# Side-chain recognition between a nanobody and an ArsR/SmtB metalloregulator

The target is a metalloregulator of the ArsR/SmtB transcription factor family, from Halieaceae.

Target sequence: MDAHQVFSVLANETRLRCLNLVLRYDEICVCELVDTLGISQPTVSKALSALKQAGILADRRDARWTYYRKNPAMPEWIGAIVSSTLRHLRHLEPYRGDSDRFVPQMAMGGGGKCAV

Starting nanobody sequence: DVQLVESGGGSVQAGGSLRLSCAASGKTLSNYVMGWFRQAPGKEREGVAAGVSGGGRTYYADSVKGRFTVSLDNAENTVYLQMNSLKPEDTALYYCAAVRLRGGVTLKDEDFDYWGQGTQVTVSS

The predicted pose of the binder on its target:
């Protein structure tokens, strides 16, 4: 993936909001992002897919849920851009508020919105 | 590593109240999910309540909702379980548990990494 494509992927507020939460909390399922961001599931899923396609995020599926995490194979130069960007954004809205509202999916049981 | 020590268990009549405490050491509670679990004789350990540090959010099993309250005191590095309107079916060994805050954590035994030794709660009719 070349530099134009990386910056094009990062030039989207929804993708940056998803990315901030995923990297801050190690691993997040789609429903936790939907709940925290107040953005529709199709829009969140599209943002996560774009970040995965760029090699920034990887997904993992267990018996019930799909989770997103940092791609362990992410090229080092892309990692440096993402890291520097998020370090700044974490102090700014809406990213700061997103982190403040984040709550993991507890007490929803196996049939919650994270269920596949 | 996080070490957890529960206290405050004991015997009480039905309708009474108890407050359990869980002192954490080794790390601060910031960025942790703190949970309370219980195990009655002959039963599987079940999640009772949980709180997220820094967020103020709490979660409860349906069987205790409205009766139990979890709270966190970051300054004392301690989590509490206030148990009101106790019933004989609340009799169990109560455990404090912890896991680093991440997505997908549920009120399930397998999601928690650190455990205390437990404190006995006995509710007589």
């Amino acid at each position: 993936m070349d530099a134009h494509q990386v910056f094009s992927v990062l030039a989207n507020e929804t993708r940056l909001r998803c990315l901030n939460l995923v990297l801050r909390y190690d691993e997040i399922c789609v429903c936790e992002l939907v709940d925290t961001l107040g953005i529709s599931q199709p829009t969140v899923s599209k943002a996560l897919s774009a970040l995965k396609q760029a090699g920034i995020l990887a997904d993992r599926r267990d018996a019930r849920w799909t989770y997103y995490r940092k791609n362990p194979a992410m090229p080092e130069w892309i990692g440096a851009i993402v890291s520097s960007t998020l370090r700044h954004l974490r102090h700014l809205e809406p990213y700061r508020g997103d982190s403040d509202r984040f709550v993991p999916q507890m007490a929803m049981g196996g049939g919650g919105k994270c269920a596949v | 590593d996080v070490q957890l020590v529960e206290s405050g268990g004991g015997s009480v009549q039905a309708g009474g109240s108890l407050r359990l405490s869980c002192a954490a050491s080794g790390k601060t509670l910031s960025n942790y999910v703190m949970g309370w679990f219980r195990q009655a004789p002959g039963k599987e350990r079940e999640g009772v309540a949980a709180g997220v540090s820094g967020g103020g959010r709490t979660y409860y099993a349906d069987s205790v909702k409205g009766r139990f309250t979890v709270s966190l005191d970051n300054a004392e590095n301690t989590v509490y379980l206030q148990m009101n309107s106790l019933k004989p079916e609340d009799t169990a060994l109560y455990y404090c548990a912890a896991v680093r805050l991440r997505g997908g954590v549920t009120l399930k035994d397998e999601d928690f990494d650190y455990w205390g030794q437990g404190t006995q709660v006995t509710v007589s009719s």

None of these binders has been made or assayed; all structures and binding effects are computed predictions.

## Step 1: Y59R, G104N and V105I

In the mutant carrying Y59R, G104N and V105I, predicted binding is diminished relative to the parent, the best design so far. The parent's Tyr59, in CDR2, rests against target Val103 and Met106. In its CDR3, the Gly104 backbone hydrogen-bonds to target Glu32, and Val105 grazes target residues 104 to 106. The mutant has no reliable pose, and the loss cannot be assigned to any one mutation.

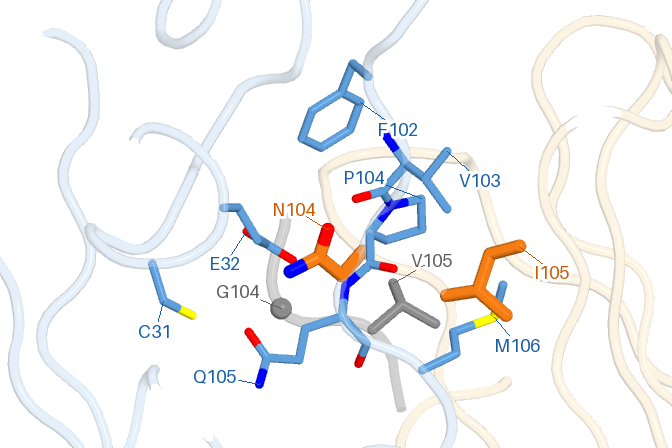
G104N and V105I overlaid on the parent's pose near target Glu32, Pro104 and Met106, with old side chains gray, new ones orange and target residues blue. In every panel, a dashed line is a polar contact in that particular model; the description keeps to bonds found in a majority of the models.

## Step 2: G51S

G51S on the binder leaves predicted binding about level with the parent's. Neither glycine nor serine at this CDR2 position makes a lasting target contact. Binder Val105 settles against target Met106 without evident benefit, and the mutation is not kept.

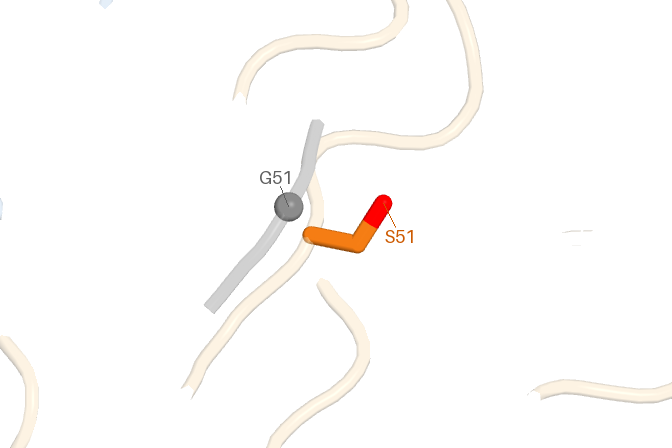
G51S, with no target residue near enough to be drawn.

## Step 3: R102Y

R102Y appears detrimental to modelled binding. The parent's Arg102, in CDR3, only brushes target Tyr25, Glu27, Phe102 and Pro104, yet the tyrosine mutant cannot be placed with confidence. Such light contacts explain little, although a positive charge may suit the acidic neighborhood of target Asp26 and Glu27.

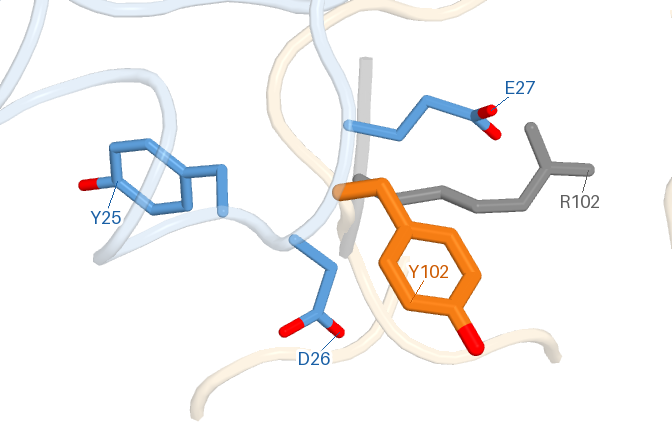
R102Y overlaid on the parent's pose, beside target Tyr25, Asp26 and Glu27.

## Step 4: L101H

Carrying L101H, the binder is predicted to bind worse than the parent. Leu101 of CDR3 lies against a patch of rings formed by target Tyr25, Phe102 and Pro104. With histidine, no clear binding mode emerges, plausibly because the polar imidazole is a poor match for this largely nonpolar surface.

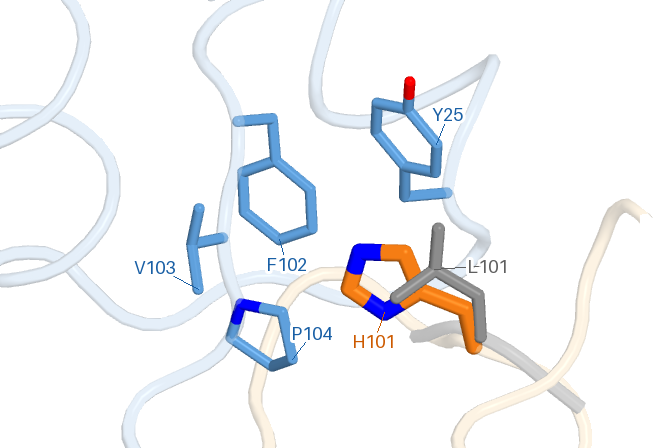
L101H overlaid on the parent's pose, with target Tyr25, Phe102 and Pro104.

## Step 5: V105N

With V105N, the binder is expected to hold the target less tightly. Binder Val105 makes only glancing contact with target Pro104, Gln105 and Met106, but asparagine leaves the pose uncertain. Valine's nonpolar surface, or its preference for an extended backbone, may matter more than those contacts suggest.

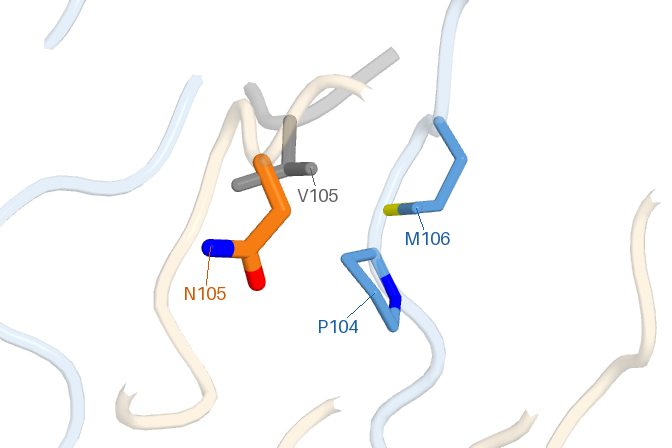
V105N beside target Pro104 and Met106.

## Step 6: R102I

According to the structural model, R102I decreases binding. The light contacts of binder Arg102 give way to an unresolved pose. An aromatic and an aliphatic replacement have now both fared worse, suggesting that arginine's charge or flexibility is useful here. The starting design remains the parent.

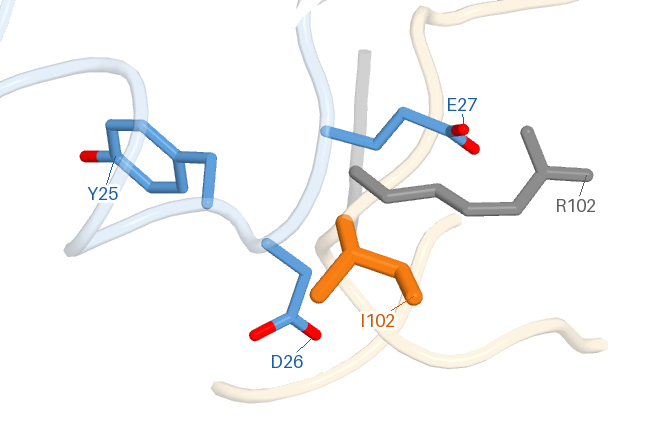
R102I overlaid on the parent's pose, near target Tyr25, Asp26 and Glu27.

## Step 7: Y59V

In mutant Y59V, predicted binding is enhanced, and this design becomes the parent. Where tyrosine lies against target Val103 and Met106, valine meets target Met106 and Met108. A compact, branched side chain may fit these two flexible methionines better than a broad ring does.

The wider interface shifts too. Binder Arg57 gains contact with target Met106, binder Gly103 forms a backbone hydrogen bond with target Tyr25, and binder Arg102 approaches the like charge of target Lys113. Binder Val33 and Thr106 lose their packing against target Met106 and Trp65, respectively, and the salt bridge from binder Arg100 to target Asp26 disappears.

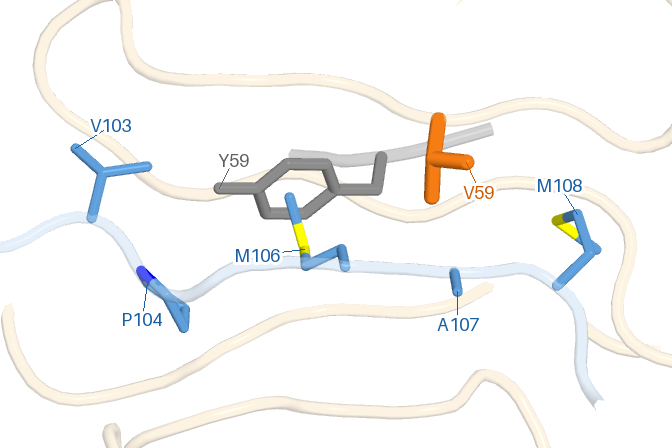
Y59V with target Val103, Met106 and Met108.

## Step 8: V59A

V59A on the binder sends predicted binding sharply down. Valine's packing against target Met106 and Met108 gives way to a complex with no dependable geometry. Alanine's lone methyl group probably cannot reach both methionines, so the benefit of a smaller residue has a limit.

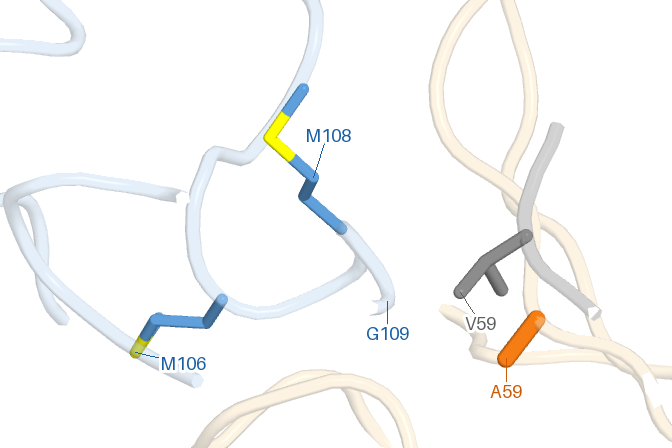
V59A with target Met106, Met108 and Gly109.

## Step 9: G56E, G104S and V105T

Together, G56E, G104S and V105T appear severely detrimental to computed binding. The parent's Gly56, in CDR2, has no stable target contact. Its Gly104 bonds to target Glu32, and its Val105 pairs backbone to backbone with target Gln105 and Ala107. The mutant cannot be placed reliably. The two CDR3 mutations are the likelier causes, but neither is isolated.

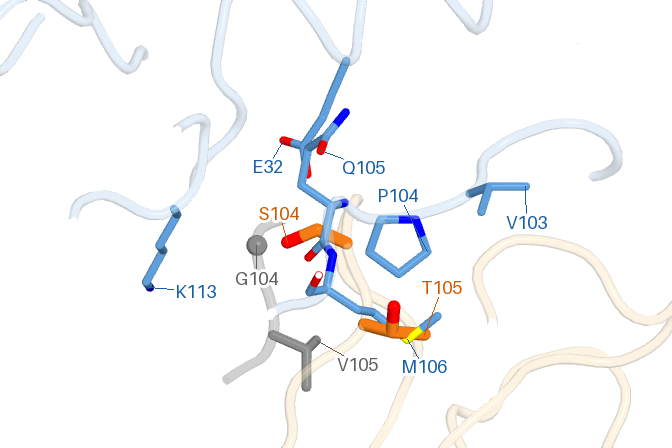
G104S and V105T overlaid on the parent's pose, near target Glu32, Gln105 and Met106.

## Step 10: V105Q

Carrying V105Q, the binder is predicted to bind worse than the parent. Glutamine keeps the backbone bonds to target Gln105 and Ala107 and adds packing against target Pro104 and Met106. Elsewhere, binder Gly103 loses its bond to target Tyr25, binder Thr106 leaves target Gly109, and binder Arg102 moves away from target Lys113. The lost bond and packing may outweigh both the local gain and any relief of charge repulsion.

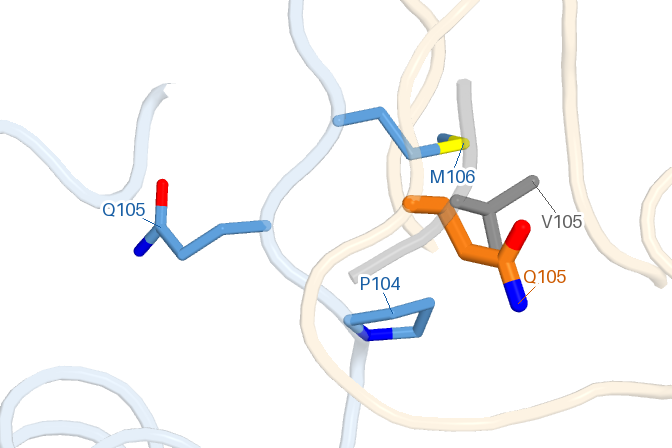
V105Q beside target Pro104, Gln105 and Met106.

## Step 11: L107T

With L107T, the modelled binder holds the target far less tightly. Leu107 of CDR3 shares a backbone hydrogen bond with target Ala107 and leans on target Met108, whereas the mutant finds no convincing pose. Threonine is probably too short and polar to cover the methionine.

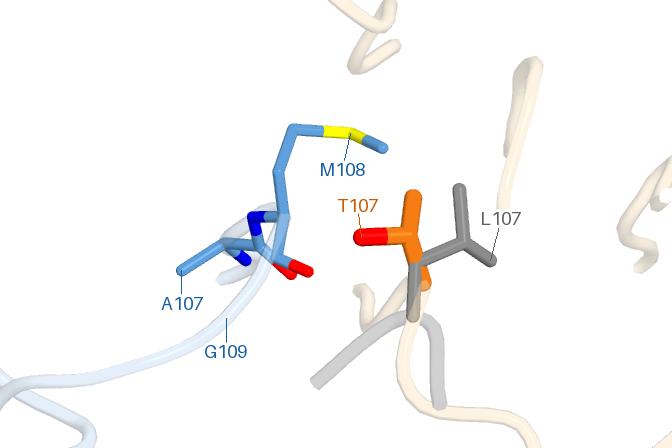
L107T overlaid on the parent's pose, with target Ala107, Met108 and Gly109.

## Step 12: G104D

According to the structural model, G104D greatly decreases binding. Binder Gly104 offers its backbone to target Glu32, so aspartate would bring one carboxylate close to another, and no reliable pose remains. Repulsion is a plausible cause, as is crowding at a site that may have room only for glycine.

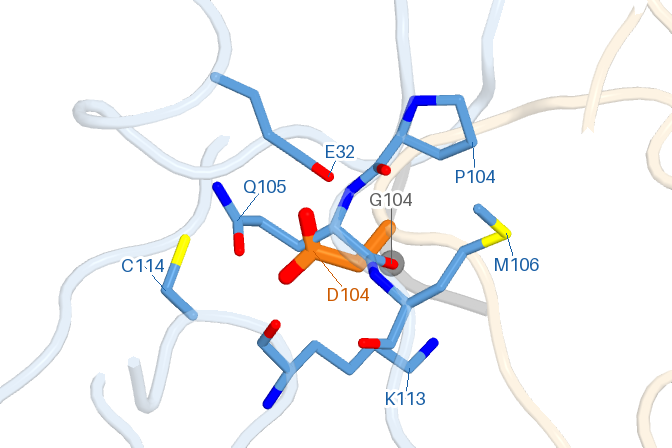
G104D overlaid on the parent's pose, near target Glu32, Gln105 and Lys113.

## Step 13: L107M

In mutant L107M, predicted binding is essentially preserved. Methionine, also long and nonpolar, reproduces leucine's backbone bond to target Ala107 and its packing against target Met108. Binder Arg102 no longer lies near target Lys113, but no clear gain follows, and the parent retains leucine.

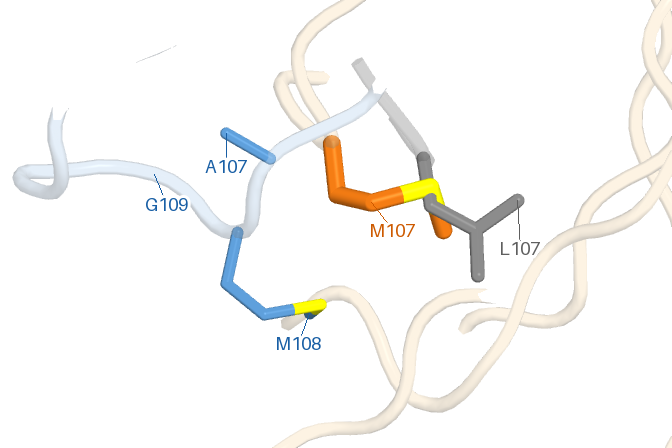
L107M with target Ala107, Met108 and Gly109.

## Step 14: V59L, G104K and L107E

V59L, G104K and L107E on the binder bring predicted binding far below the parent's, leaving no trustworthy pose. Binder Val59 and Leu107 both touch target Met108, and binder Gly104 bonds to target Glu32. A charge beside the methionine or added bulk at either other site could be responsible. Lysine's potential attraction to target Glu32 does not rescue the combination.

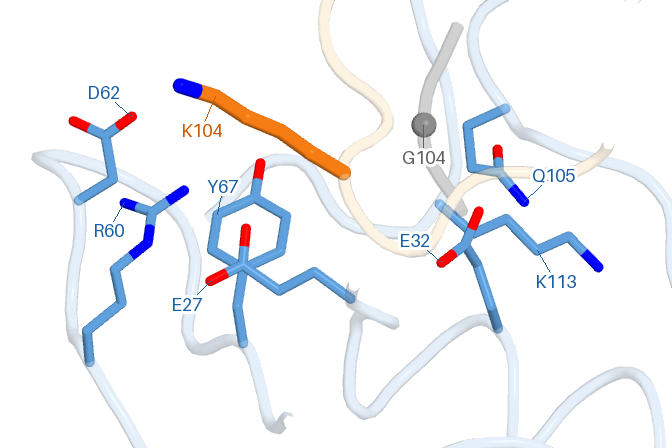
G104K among target Glu27, Glu32, Asp62 and Tyr67.

## Step 15: G54R, R102K and T106L

Together, G54R, R102K and T106L appear strongly beneficial to predicted binding, and the triple mutant becomes the parent. In CDR2, Gly54 has no lasting contact, whereas Arg54 hydrogen-bonds to target Tyr25 and to the backbone of target Ser99 and Phe102. In CDR3, Leu106 lies against target Trp65, a broader nonpolar partner than the target Gly109 touched by threonine. Binder Lys102 stays positive but only skims the surface, without arginine's packing against target Tyr25 or its closeness to target Lys113.

Binder Arg57 also gains a hydrogen bond to the backbone of target Val103, the binder's Gly104 backbone bonds to target Tyr67, and binder Lys108 forms a salt bridge with target Asp62. How the gain divides among the mutations is unknown.

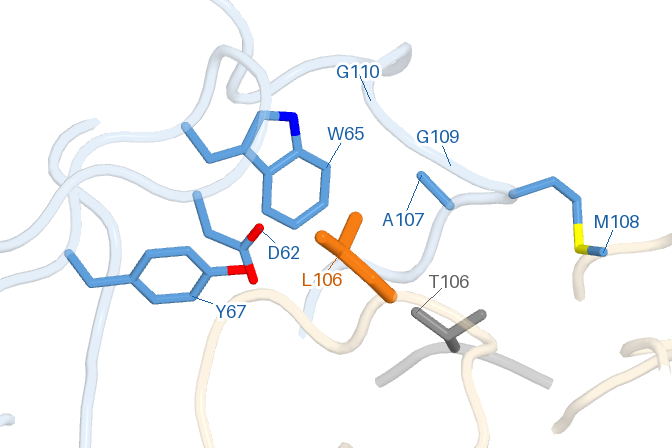
T106L with target Asp62, Trp65, Tyr67 and Gly109.

## Step 16: A50Q, V59Y and V105Q

Carrying A50Q, V59Y and V105Q, the binder is expected to bind much worse than the parent. The parent's Ala50, in CDR2, grazes target Met106, its Val59 covers target residues 106 to 108, and its Val105 pairs with the backbone of target Gln105 and Ala107. Three larger side chains may crowd this one segment, and the mutant has no settled pose. Binder Tyr59 and Gln105 have each fared worse than valine before, while the effect of A50Q alone is unknown.

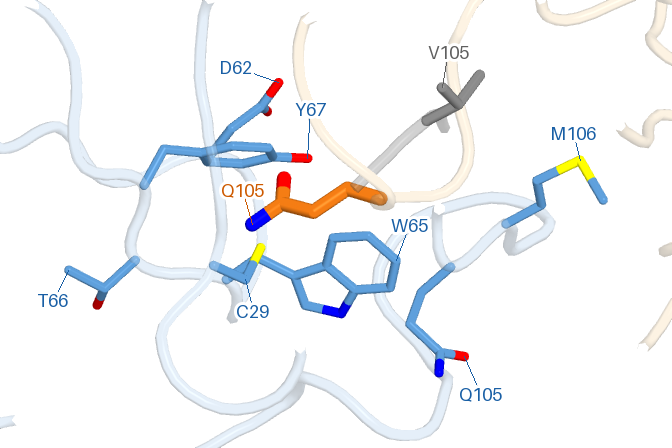
V105Q overlaid on the parent's pose, near target Trp65, Tyr67, Gln105 and Met106.

## Step 17: R54W

With R54W, the binder is predicted to hold the target less tightly. Tryptophan keeps the hydrogen bond to the backbone of target Phe102 but loses those to target Tyr25 and Ser99. Its single ring NH presumably cannot replace the several donors of a guanidinium group, which supports a role for binder Arg54 in its own right.

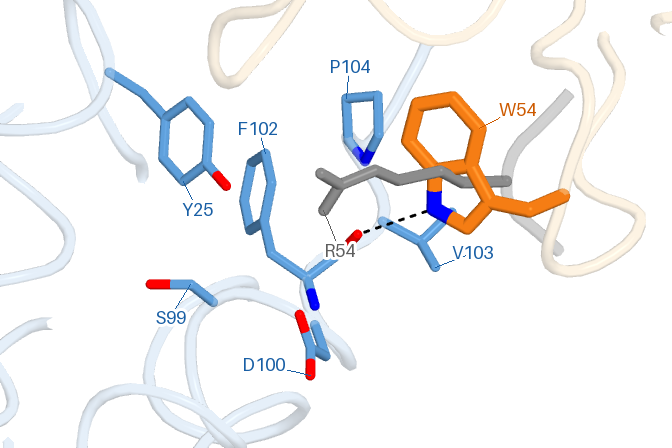
R54W with target Tyr25, Ser99 and Phe102.

## Step 18: L107M

According to the structural model, L107M now increases binding, and it is kept. Methionine retains leucine's packing against target Met108, although the backbone bond to target Ala107 is lost. These contacts do not explain the gain. Since the same mutation is neutral in step 13, its value seems to depend on the mutations adopted since, perhaps the binder's neighboring Leu106.

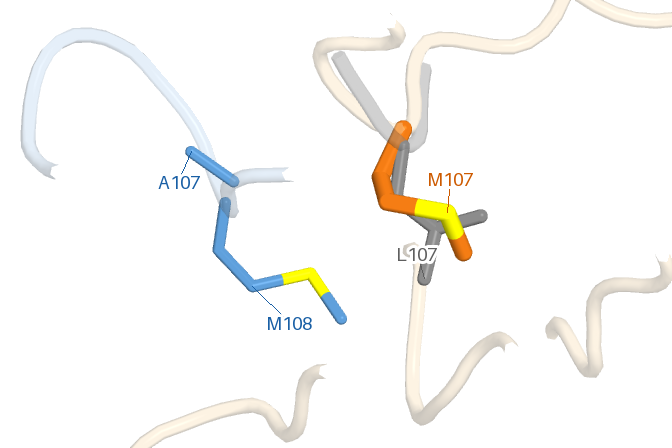
L107M beside target Ala107 and Met108.

## The final design: G54R, Y59V, R102K, T106L and L107M

The best design overall combines the mutations of steps 7, 15 and 18. Its predicted binding is far better than the starting nanobody's, and its interface is modelled with confidence.

Final sequence: DVQLVESGGGSVQAGGSLRLSCAASGKTLSNYVMGWFRQAPGKEREGVAAGVSRGGRTVYADSVKGRFTVSLDNAENTVYLQMNSLKPEDTALYYCAAVRLKGGVLMKDEDFDYWGQGTQVTVSS

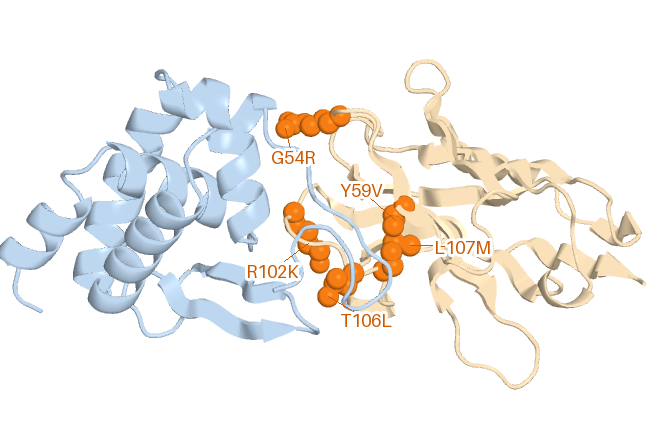
The whole final complex, with the target pale blue, the binder pale orange and the side chains that differ from the start as orange spheres.

## What this target wants from a binder

The predictions favor a binder that follows the target's loop from Phe102 to Gly109 with nonpolar side chains of suitable size. Binder Val52 and Leu101 meet target Pro104, while binder Val59, Met107 and framework Ala61 gather around target Met108. Binder Leu106 extends the packing to target Trp65, though its separate contribution is untested.

The favored hydrogen bonds rely heavily on backbone. The main chain of binder residues 103 to 106 engages target Glu27, Glu32, Tyr67, Gln105, Ala107 and Gly109, while binder Arg54 and Arg57 reach the target's backbone. Binder Lys108 adds a salt bridge to target Asp62, and a flexible, positive residue appears to suit binder position 102.

On the binder, the predictions disfavor alanine or tyrosine at 59, tryptophan at 54, tyrosine or isoleucine at 102, and the polar replacements tried at 101, 105 and 107. They also favor leaving Gly104 alone: every mutant that replaces it fares worse, although only aspartate is examined singly.